The target is the FKBP-type PPIase domain of trigger factor from Mesorhizobium japonicum.

Target sequence: GDRVSIDYVGKIDGEAFAGGAGTDQLLVLGSKEFIPGFEDQLIGTKAGDEKQVTVTFPENYQAAHLAGKEATFDVTVKEVSKPGEL

Starting nanobody binder, numbered sequentially along the chain: QVQLQESGGGLVQPGGSLRLSCAASGSTDRINVMGWYRQDPGKGRELVALIDRNGNTDYAGSVKGRFTISRDNAKNTVYLEMSSLKPEDTAVYYCNAIKMIIGYVADEFWGQGTQVTVSS

Folding the sequences together gives this model.
């Protein structure tokens, strides 16, 4: 999968929450290292794209204040790299 | 990985104040969320306050208006200013750090805890 660098701002019920915002977050699309549905919504994006990503945290999530909650992230894609590019 | 060192706990009278500190060391470059939980003997651990790298905060309702969380990103240190302390605030306070909140598994770390006792 492609490697992407993103900025994101997440909200639950329209309110920002601790840990919901990040900058320069690297993702490998298809890695399954991220909450379900997050990576899938970024497939096919290009540098400069802005995308709204909606996910639900698993019910048994370790950060209990987020478990089972639906969050919406406004994502800015900053860079996209193909596998094996350096 | 990440080691968390708490300080600032102790015995105070009702109405008093304490300042807790927690410094993170080790692989700290991606710590997103830091904060505090507390636990009474025989009870579950409860959220007190969280703060992320951007300054967004969450507080438990029972401490809102009395406790203030703050963070020094350059030092990877989180602080809890506790005021108007009540006997109900007596607990072991644990520092918590989370590297990646959007990860499938939240990458969490915990300190050893510091005792806060509010008693006449």
């Amino acid at each position: 999968g492609d490697r992407v660098s993103i900025d994101y701002v997440g909200k639950i019920d329209g309110e920002a929450f601790a840990g919901g915002a990040g900058t320069d977050q690297l993702l490998v699309l298809g890695s399954k290292e991220f909450i379900p549905g997050f990576e899938d919504q970024l497939i096919g994006t290009k540098a400069g794209d802005e995308k709204q990503v909606t996910v639900t945290f698993p019910e048994n999530y370790q950060a209990a204040h987020l478990a089972g909650k639906e969050a919406t992230f406004d994502v800015t894609v900053k860079e996209v790299s193909k596998p094996g590019e350096l | 990985q990440v080691q968390l060192q708490e300080s600032g706990g102790g015995l105070v009278q009702p109405g008093g104040s304490l300042r807790l500190s927690c410094a993170a060391s080790g692989s700290t470059d991606r710590i997103n969320v830091m904060g505090w939980y507390r636990q009474d003997p025989g009870k579950g651990r409860e959220l007190v306050a969280l703060i992320d790298r951007n300054g967004n905060t969450d507080y438990a309702g029972s401490v809102k208006g009395r406790f203030t969380i703050s963070r020094d990103n350059a030092k990877n240190t989180v602080y809890l200013e506790m005021s108007s302390l009540k006997p109900e605030d007596t607990a072991v306070y644990y520092c918590n750090a989370i590297k990646m909140i959007i990860g499938y598994v939240a990458d969490e770390f915990w300190g050893q805890g510091t005792q806060v006792t509010v008693s006449s």

All structures, and all judgements of whether a substitution strengthens, weakens or preserves binding, are computed rather than measured.

## Round 1: I51E

The predicted change in binding for I51E, in CDR2, is negligible. The isoleucine only grazes target A18, and the glutamate makes no persistent contact, so the position appears to contribute little to the interface. The starting sequence remains the working design.

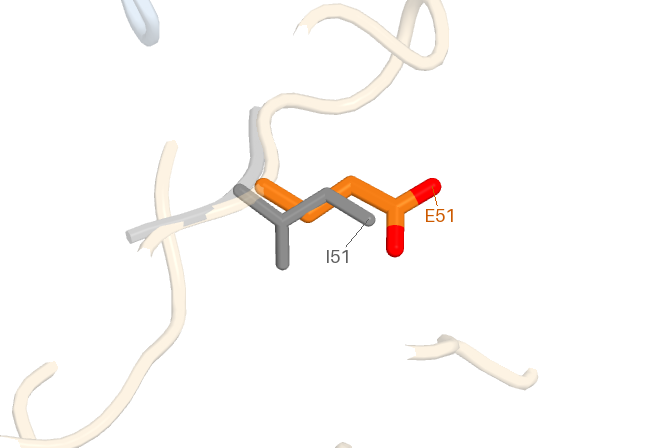
I51E, with no target residue near enough to draw; in the close-ups, old side chains are gray, new ones orange and target residues blue. Dashes in these pictures mark polar contacts in a single prediction; the discussion ignores those that don't recur across predictions.

## Round 2: D58F

D58F, also in CDR2, is a predicted winner for binding. The aspartate's hydrogen bond to the backbone of target A18 gives way to phenylalanine packing against target H65, and framework residue L47 gains contact with target A64. An aromatic ring against this helical patch plausibly offers more than a polar bond that must compete with water. F58 enters the working design.

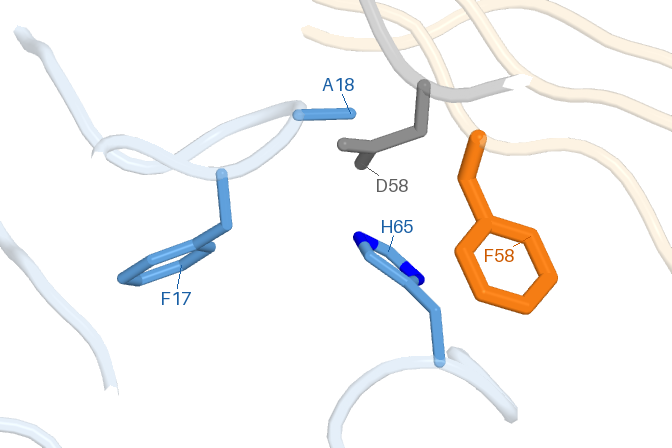
D58F with target F17, A18 and H65.

## Round 3: I102L, V105I and A106K

Together, the CDR3 substitutions I102L, V105I and A106K are a modelled gain for binding. L102 retains the isoleucine's contacts with a hydrophobic pocket of target Y8, F34, F38 and F73, and also reaches L27. Its backbone bonds to target Y8 instead of I35. I105 packs against target Q62 and A63, where valine made only glancing contact. K106 trades alanine's packing on target Y61 and backbone bond to Q62 for a salt bridge with target E33.

The pose also shifts: binder M100 gains target G19 and L66, and I101 gains Q25, while binder R30 and N32 lose their backbone-directed bonds to target T23 and G19. Better pocket filling and charge pairing could both contribute, but their effects cannot be separated. All three substitutions are carried forward.

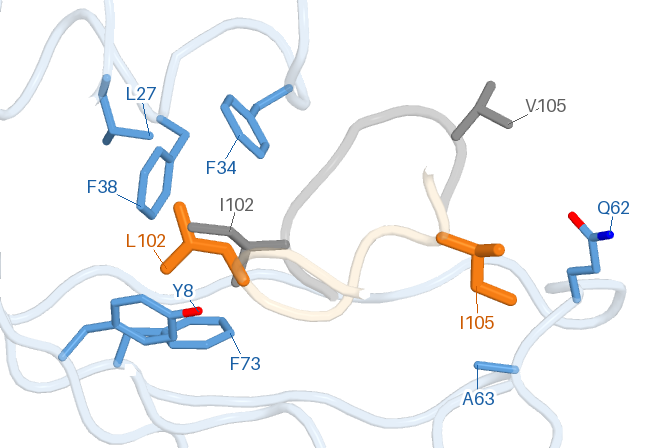
I102L and V105I with target Y8, L27, F34, F38, Q62, A63 and F73.

## Round 4: I101T and L102I

The binder is changed by I101T and L102I, and what follows is a large impairment of predicted binding. T101 still lies against target Q25 and F34, but offers less nonpolar surface. I102 stays in the pocket and touches target I35, yet loses L27 and the bond to Y8. Binder M100 also leaves target L66. Branching close to the backbone may fit the pocket less well, although the threonine could equally be responsible. Neither substitution is kept.

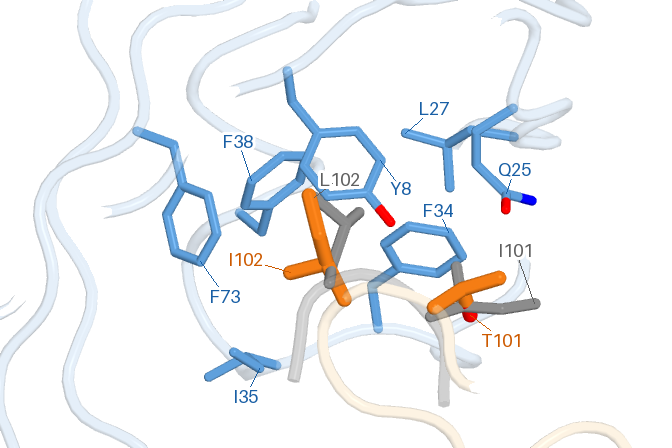
L102I and I101T with target Y8, Q25, L27, F34, I35, F38 and F73.

## Round 5: I98M and K99E

For I98M with K99E, the computed change in binding is an increase. Neither CDR3 position holds a lasting contact with the target, before or after. Elsewhere, binder N56 gains packing on target A16 and F17, while M100 loses target L66. These contacts do not readily explain the gain, which may arise indirectly from loop conformation or charge. Both substitutions join the working design.

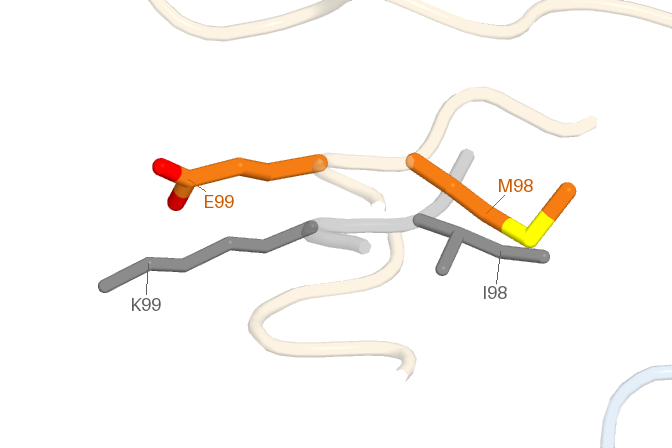
I98M and K99E, with no target residue near enough to draw.

## Round 6: N32F

N32F, in CDR1, is a predicted loser for binding. The asparagine only brushes target A21, and the larger ring finds no stable partner. Binder Y104 gains target I35 and E108 bonds to target Q62, while N56 loses target A16. The contacts give no clear cause for the decline, and N32 is retained.

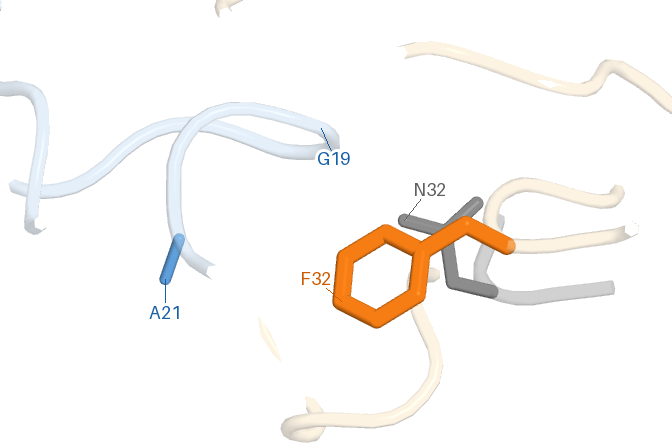
N32F with target G19 and A21.

## Round 7: D52N and L102F

In the model, D52N with L102F is a large loss for binding. In CDR2, D52 packs against target A18 and hydrogen-bonds to the backbone of G19, whereas N52 merely skims target F17 and A18. F102 remains in the pocket and keeps its bond to target Y8, but touches I6 in place of L27. Binder N56 and I105 also lose packing, despite new contacts elsewhere. A weakened hold on the target's G19 loop, an oversized pocket residue, or both may be the cause. The pair is discarded.

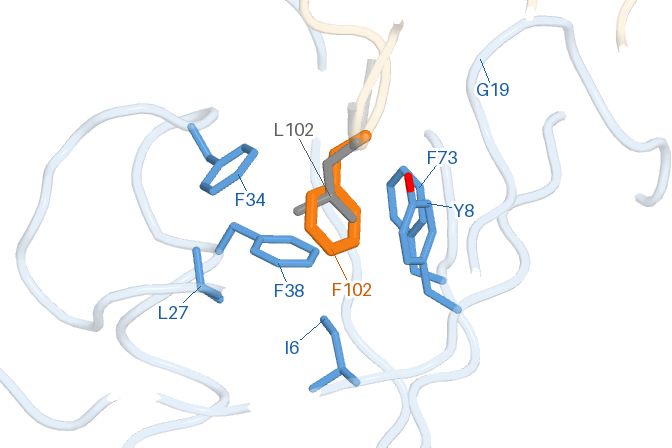
L102F with target I6, Y8, G19, L27, F34, F38 and F73.

## Round 8: V33S, I101N and L102V

The binder receives V33S in CDR1, together with I101N and L102V, and predicted binding falls sharply. No reliable pose emerges, so the new contacts are unknown. In the working design, V33 lightly touches target A18 and G19, I101 covers target Q25 and F34, and L102 fills the pocket. Each replacement is smaller or more polar, suggesting a cumulative loss of hydrophobic contact. None is adopted.

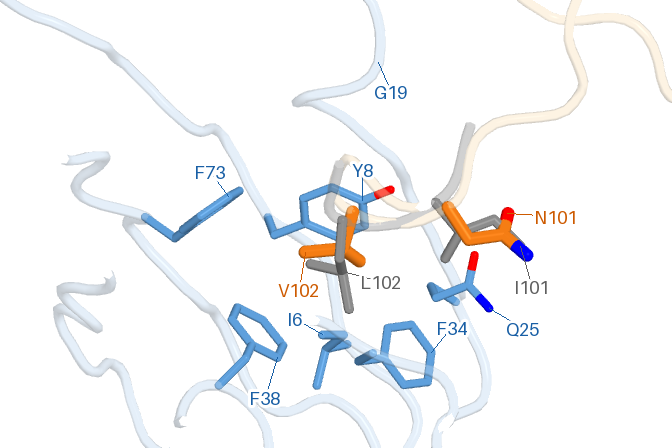
L102V and I101N with target I6, Y8, G19, Q25, F34, F38 and F73.

## Round 9: D52L and Y104F

The predicted change for D52L with Y104F is a large decrease in binding, and the complex cannot be modelled with confidence. Leucine lacks the carboxylate with which D52 can bond to the backbone of target G19. Y104 packs against target F34 and bonds to Y61 through its backbone, both of which phenylalanine could in principle preserve. This makes position 52 the likelier cause, though it is not isolated. The working design is unchanged.

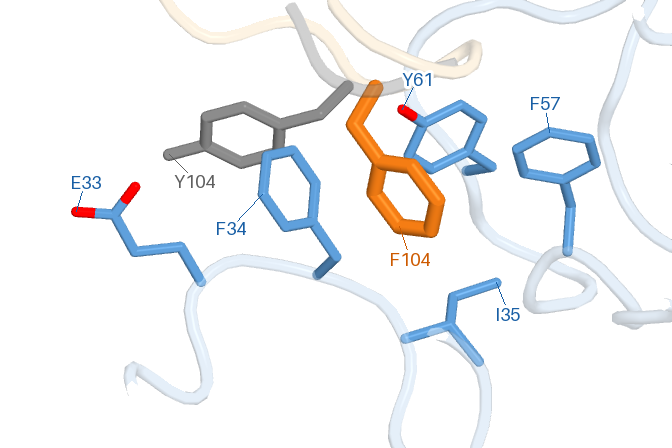
Y104F with target E33, F34, I35, F57 and Y61.

## Round 10: N56H and Y104W

N56H with Y104W is predicted to be about neutral for binding. In CDR2, H56 adds target A18 to the asparagine's contacts with A16 and F17. W104 extends from target F34 across I35, F57, P58 and Y61. The backbone bond to target Y61 passes from binder position 104 to I105, which loses target A63. There is evidently room for a larger ring, but the broader contact brings no net benefit, and the pair is not retained.

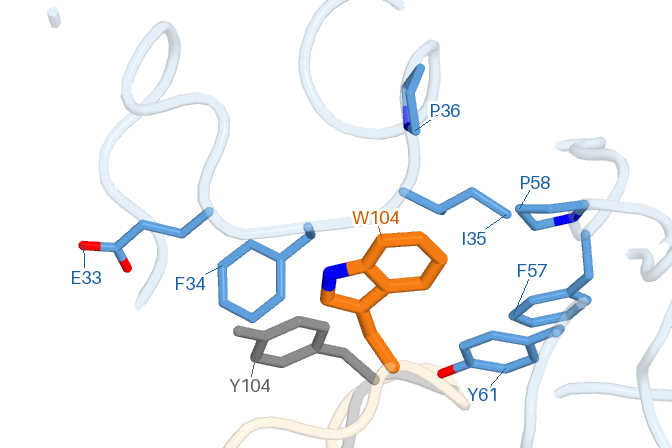
Y104W with target E33, F34, I35, P36, F57, P58 and Y61.

## Round 11: N56F

By the computed comparison, N56F is of little consequence for binding. The phenylalanine keeps target A16 and exchanges F17 for A21, while binder G103 gains a backbone bond to target G19. Taken with the histidine variant, this suggests a tolerant position beside the target loop. N56 stays.

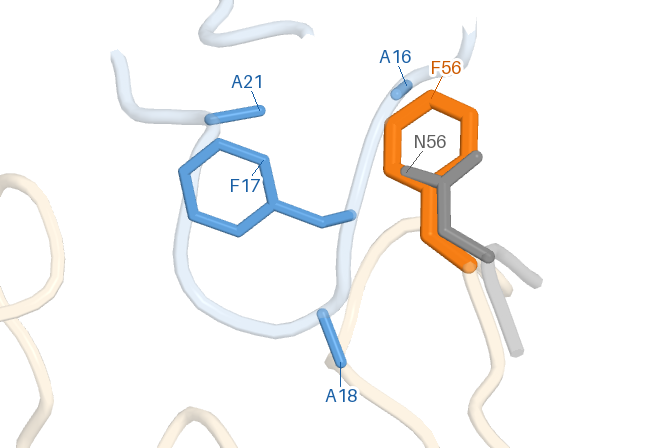
N56F with target A16, F17, A18 and A21.

## Round 12: L50Y

CDR2 is changed by L50Y, and the predicted consequence is impaired binding. Both side chains pack against target H65. Binder V33 even gains packing on target A18, and the bond between binder G103 and target G19 reappears, so the contacts do not account for the loss. Tyrosine may be too bulky or polar for a patch also occupied by binder F58. Leucine is kept.

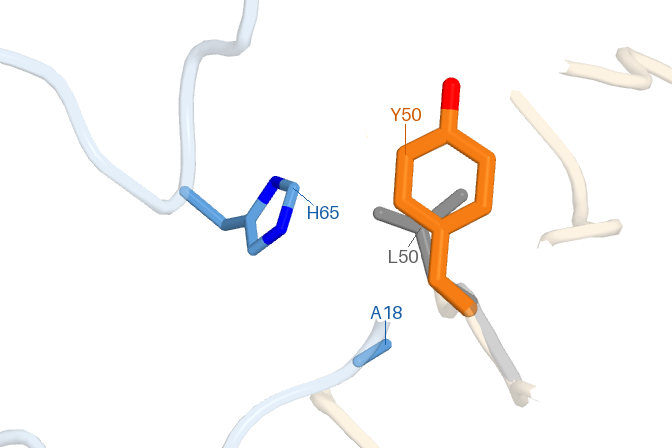
L50Y with target A18 and H65.

## Round 13: V33L

For V33L, the modelled change in binding is an increase. Leucine packs against target A18 and G19, which the shorter valine scarcely reaches. Binder D52 adds packing on target G19 and M100 regains target L66, although N56 loses target F17. Alanine and glycine leave the loop's surface accessible, and the longer nonpolar side chain probably closes a gap against it. L33 enters the working design.

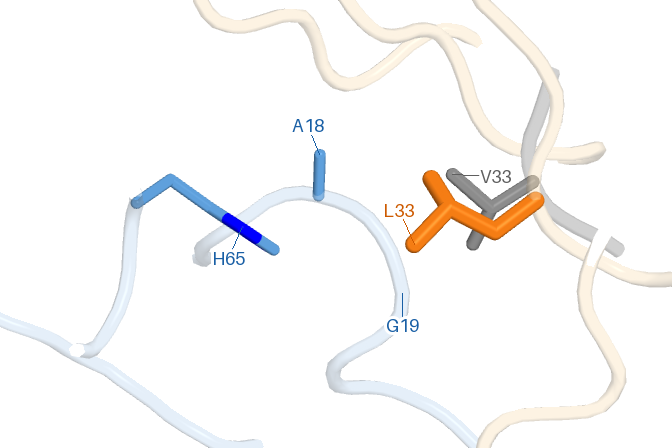
V33L with target A18, G19 and H65.

## Round 14: L33N

L33N is predicted to be a heavy loser for binding. Asparagine replaces leucine's packing on target A18 and G19 with a hydrogen bond to the G19 backbone. Binder G103 and Y104 gain backbone bonds, but L47, D52 and M100 lose packing on target A64, G19 and H65, respectively. Since the two side chains are similar in size, the result suggests that nonpolar contact matters more here than an added hydrogen bond. L33 is retained.

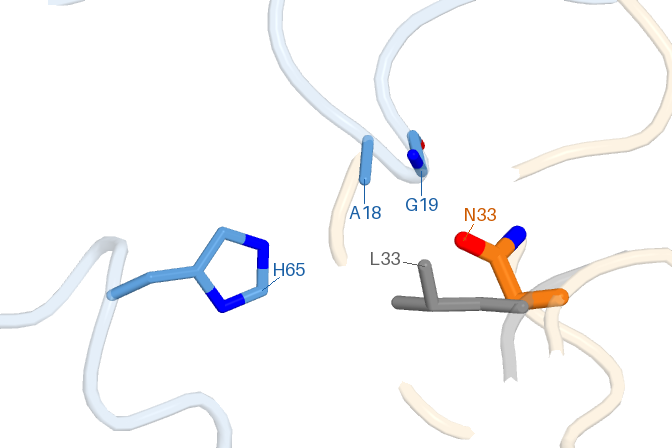
L33N with target A18, G19 and H65.

## Round 15: M100Y and I101V

On the modelled evidence, M100Y with I101V is a large loss for binding. Y100 keeps methionine's contacts with target G19 and L66 but exchanges H65 for A63. V101 meets target Q25 and F34 as before, with a shorter side chain. Binder D52 and I105 lose packing on target G19 and A63, respectively. A rigid ring may fit less well than flexible methionine, or valine may leave a void. Neither is carried forward.

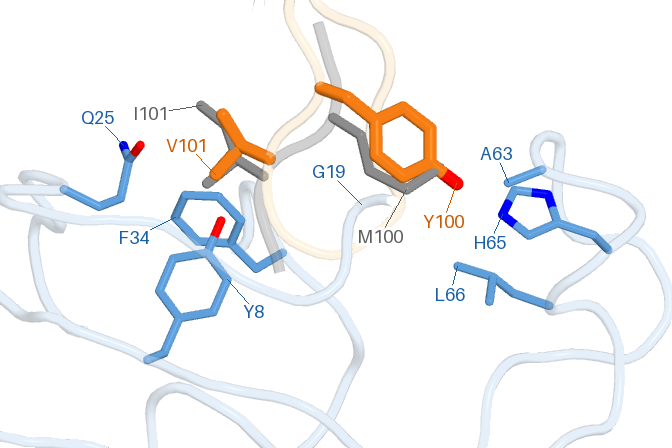
M100Y and I101V with target Y8, G19, Q25, F34, A63, H65 and L66.

## Round 16: D52W and K106Y

The binder is changed by D52W and K106Y, with severe impairment of predicted binding and no trustworthy pose. Tryptophan puts a bulky ring where D52 fits against target A18 and G19 and bonds to the backbone. Tyrosine cannot reproduce the salt bridge from K106 to target E33. Either change could explain the outcome, and both are rejected.

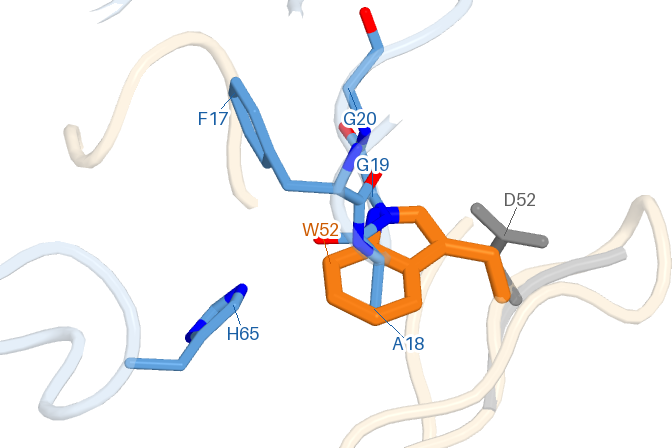
D52W, laid onto the working design's pose, with target F17, A18, G19, G20 and H65.

## The final design

The best design is that of round 13, carrying V33L, D58F, I98M, K99E, I102L, V105I and A106K. It is predicted to bind far better than the starting nanobody, with moderate confidence in the modelled interface.

Final sequence: QVQLQESGGGLVQPGGSLRLSCAASGSTDRINLMGWYRQDPGKGRELVALIDRNGNTFYAGSVKGRFTISRDNAKNTVYLEMSSLKPEDTAVYYCNAMEMILGYIKDEFWGQGTQVTVSS

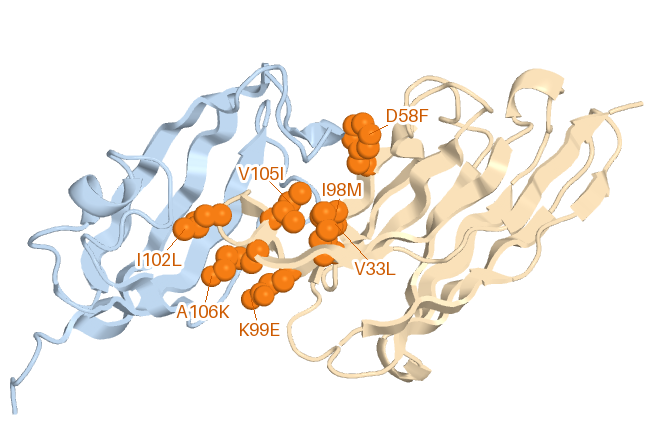
The final complex, with the target pale blue, the binder pale orange and side chains that differ from the start as orange spheres.

## What the target asks of a binder

The predictions favor a hydrophobic CDR3 core, with binder L102 in the pocket of target Y8, L27, F34, F38 and F73, I101 against target Q25 and F34, and M100 spanning target G19, H65 and L66. Around it, binder Y104 packs on target F34 and I35, I105 on Q62 and A63, and K106 pairs with target E33. Binder G103 and E108 add hydrogen bonds to target Y61 and Q62. M98 and E99 are favored as a pair, without direct contact.

At the target's A18–G19 loop, the predictions prefer leucine at binder position 33 and a hydrogen-bonding aspartate at 52. At the target's A64–H65 patch, they favor phenylalanine at binder position 58 alongside L47 and L50. Binder positions 51 and 56 appear tolerant, and 104 seems to accommodate tryptophan.

The substitutions to avoid are a polar residue at binder position 33, phenylalanine at 32 and tyrosine at 50. Replacing D52, shrinking I101 or moving away from L102 is also disfavored, although the evidence for each comes from combined substitutions. Additional contacts or hydrogen bonds alone do not reliably improve predicted binding, whereas well-fitted nonpolar packing accompanies most of the gains.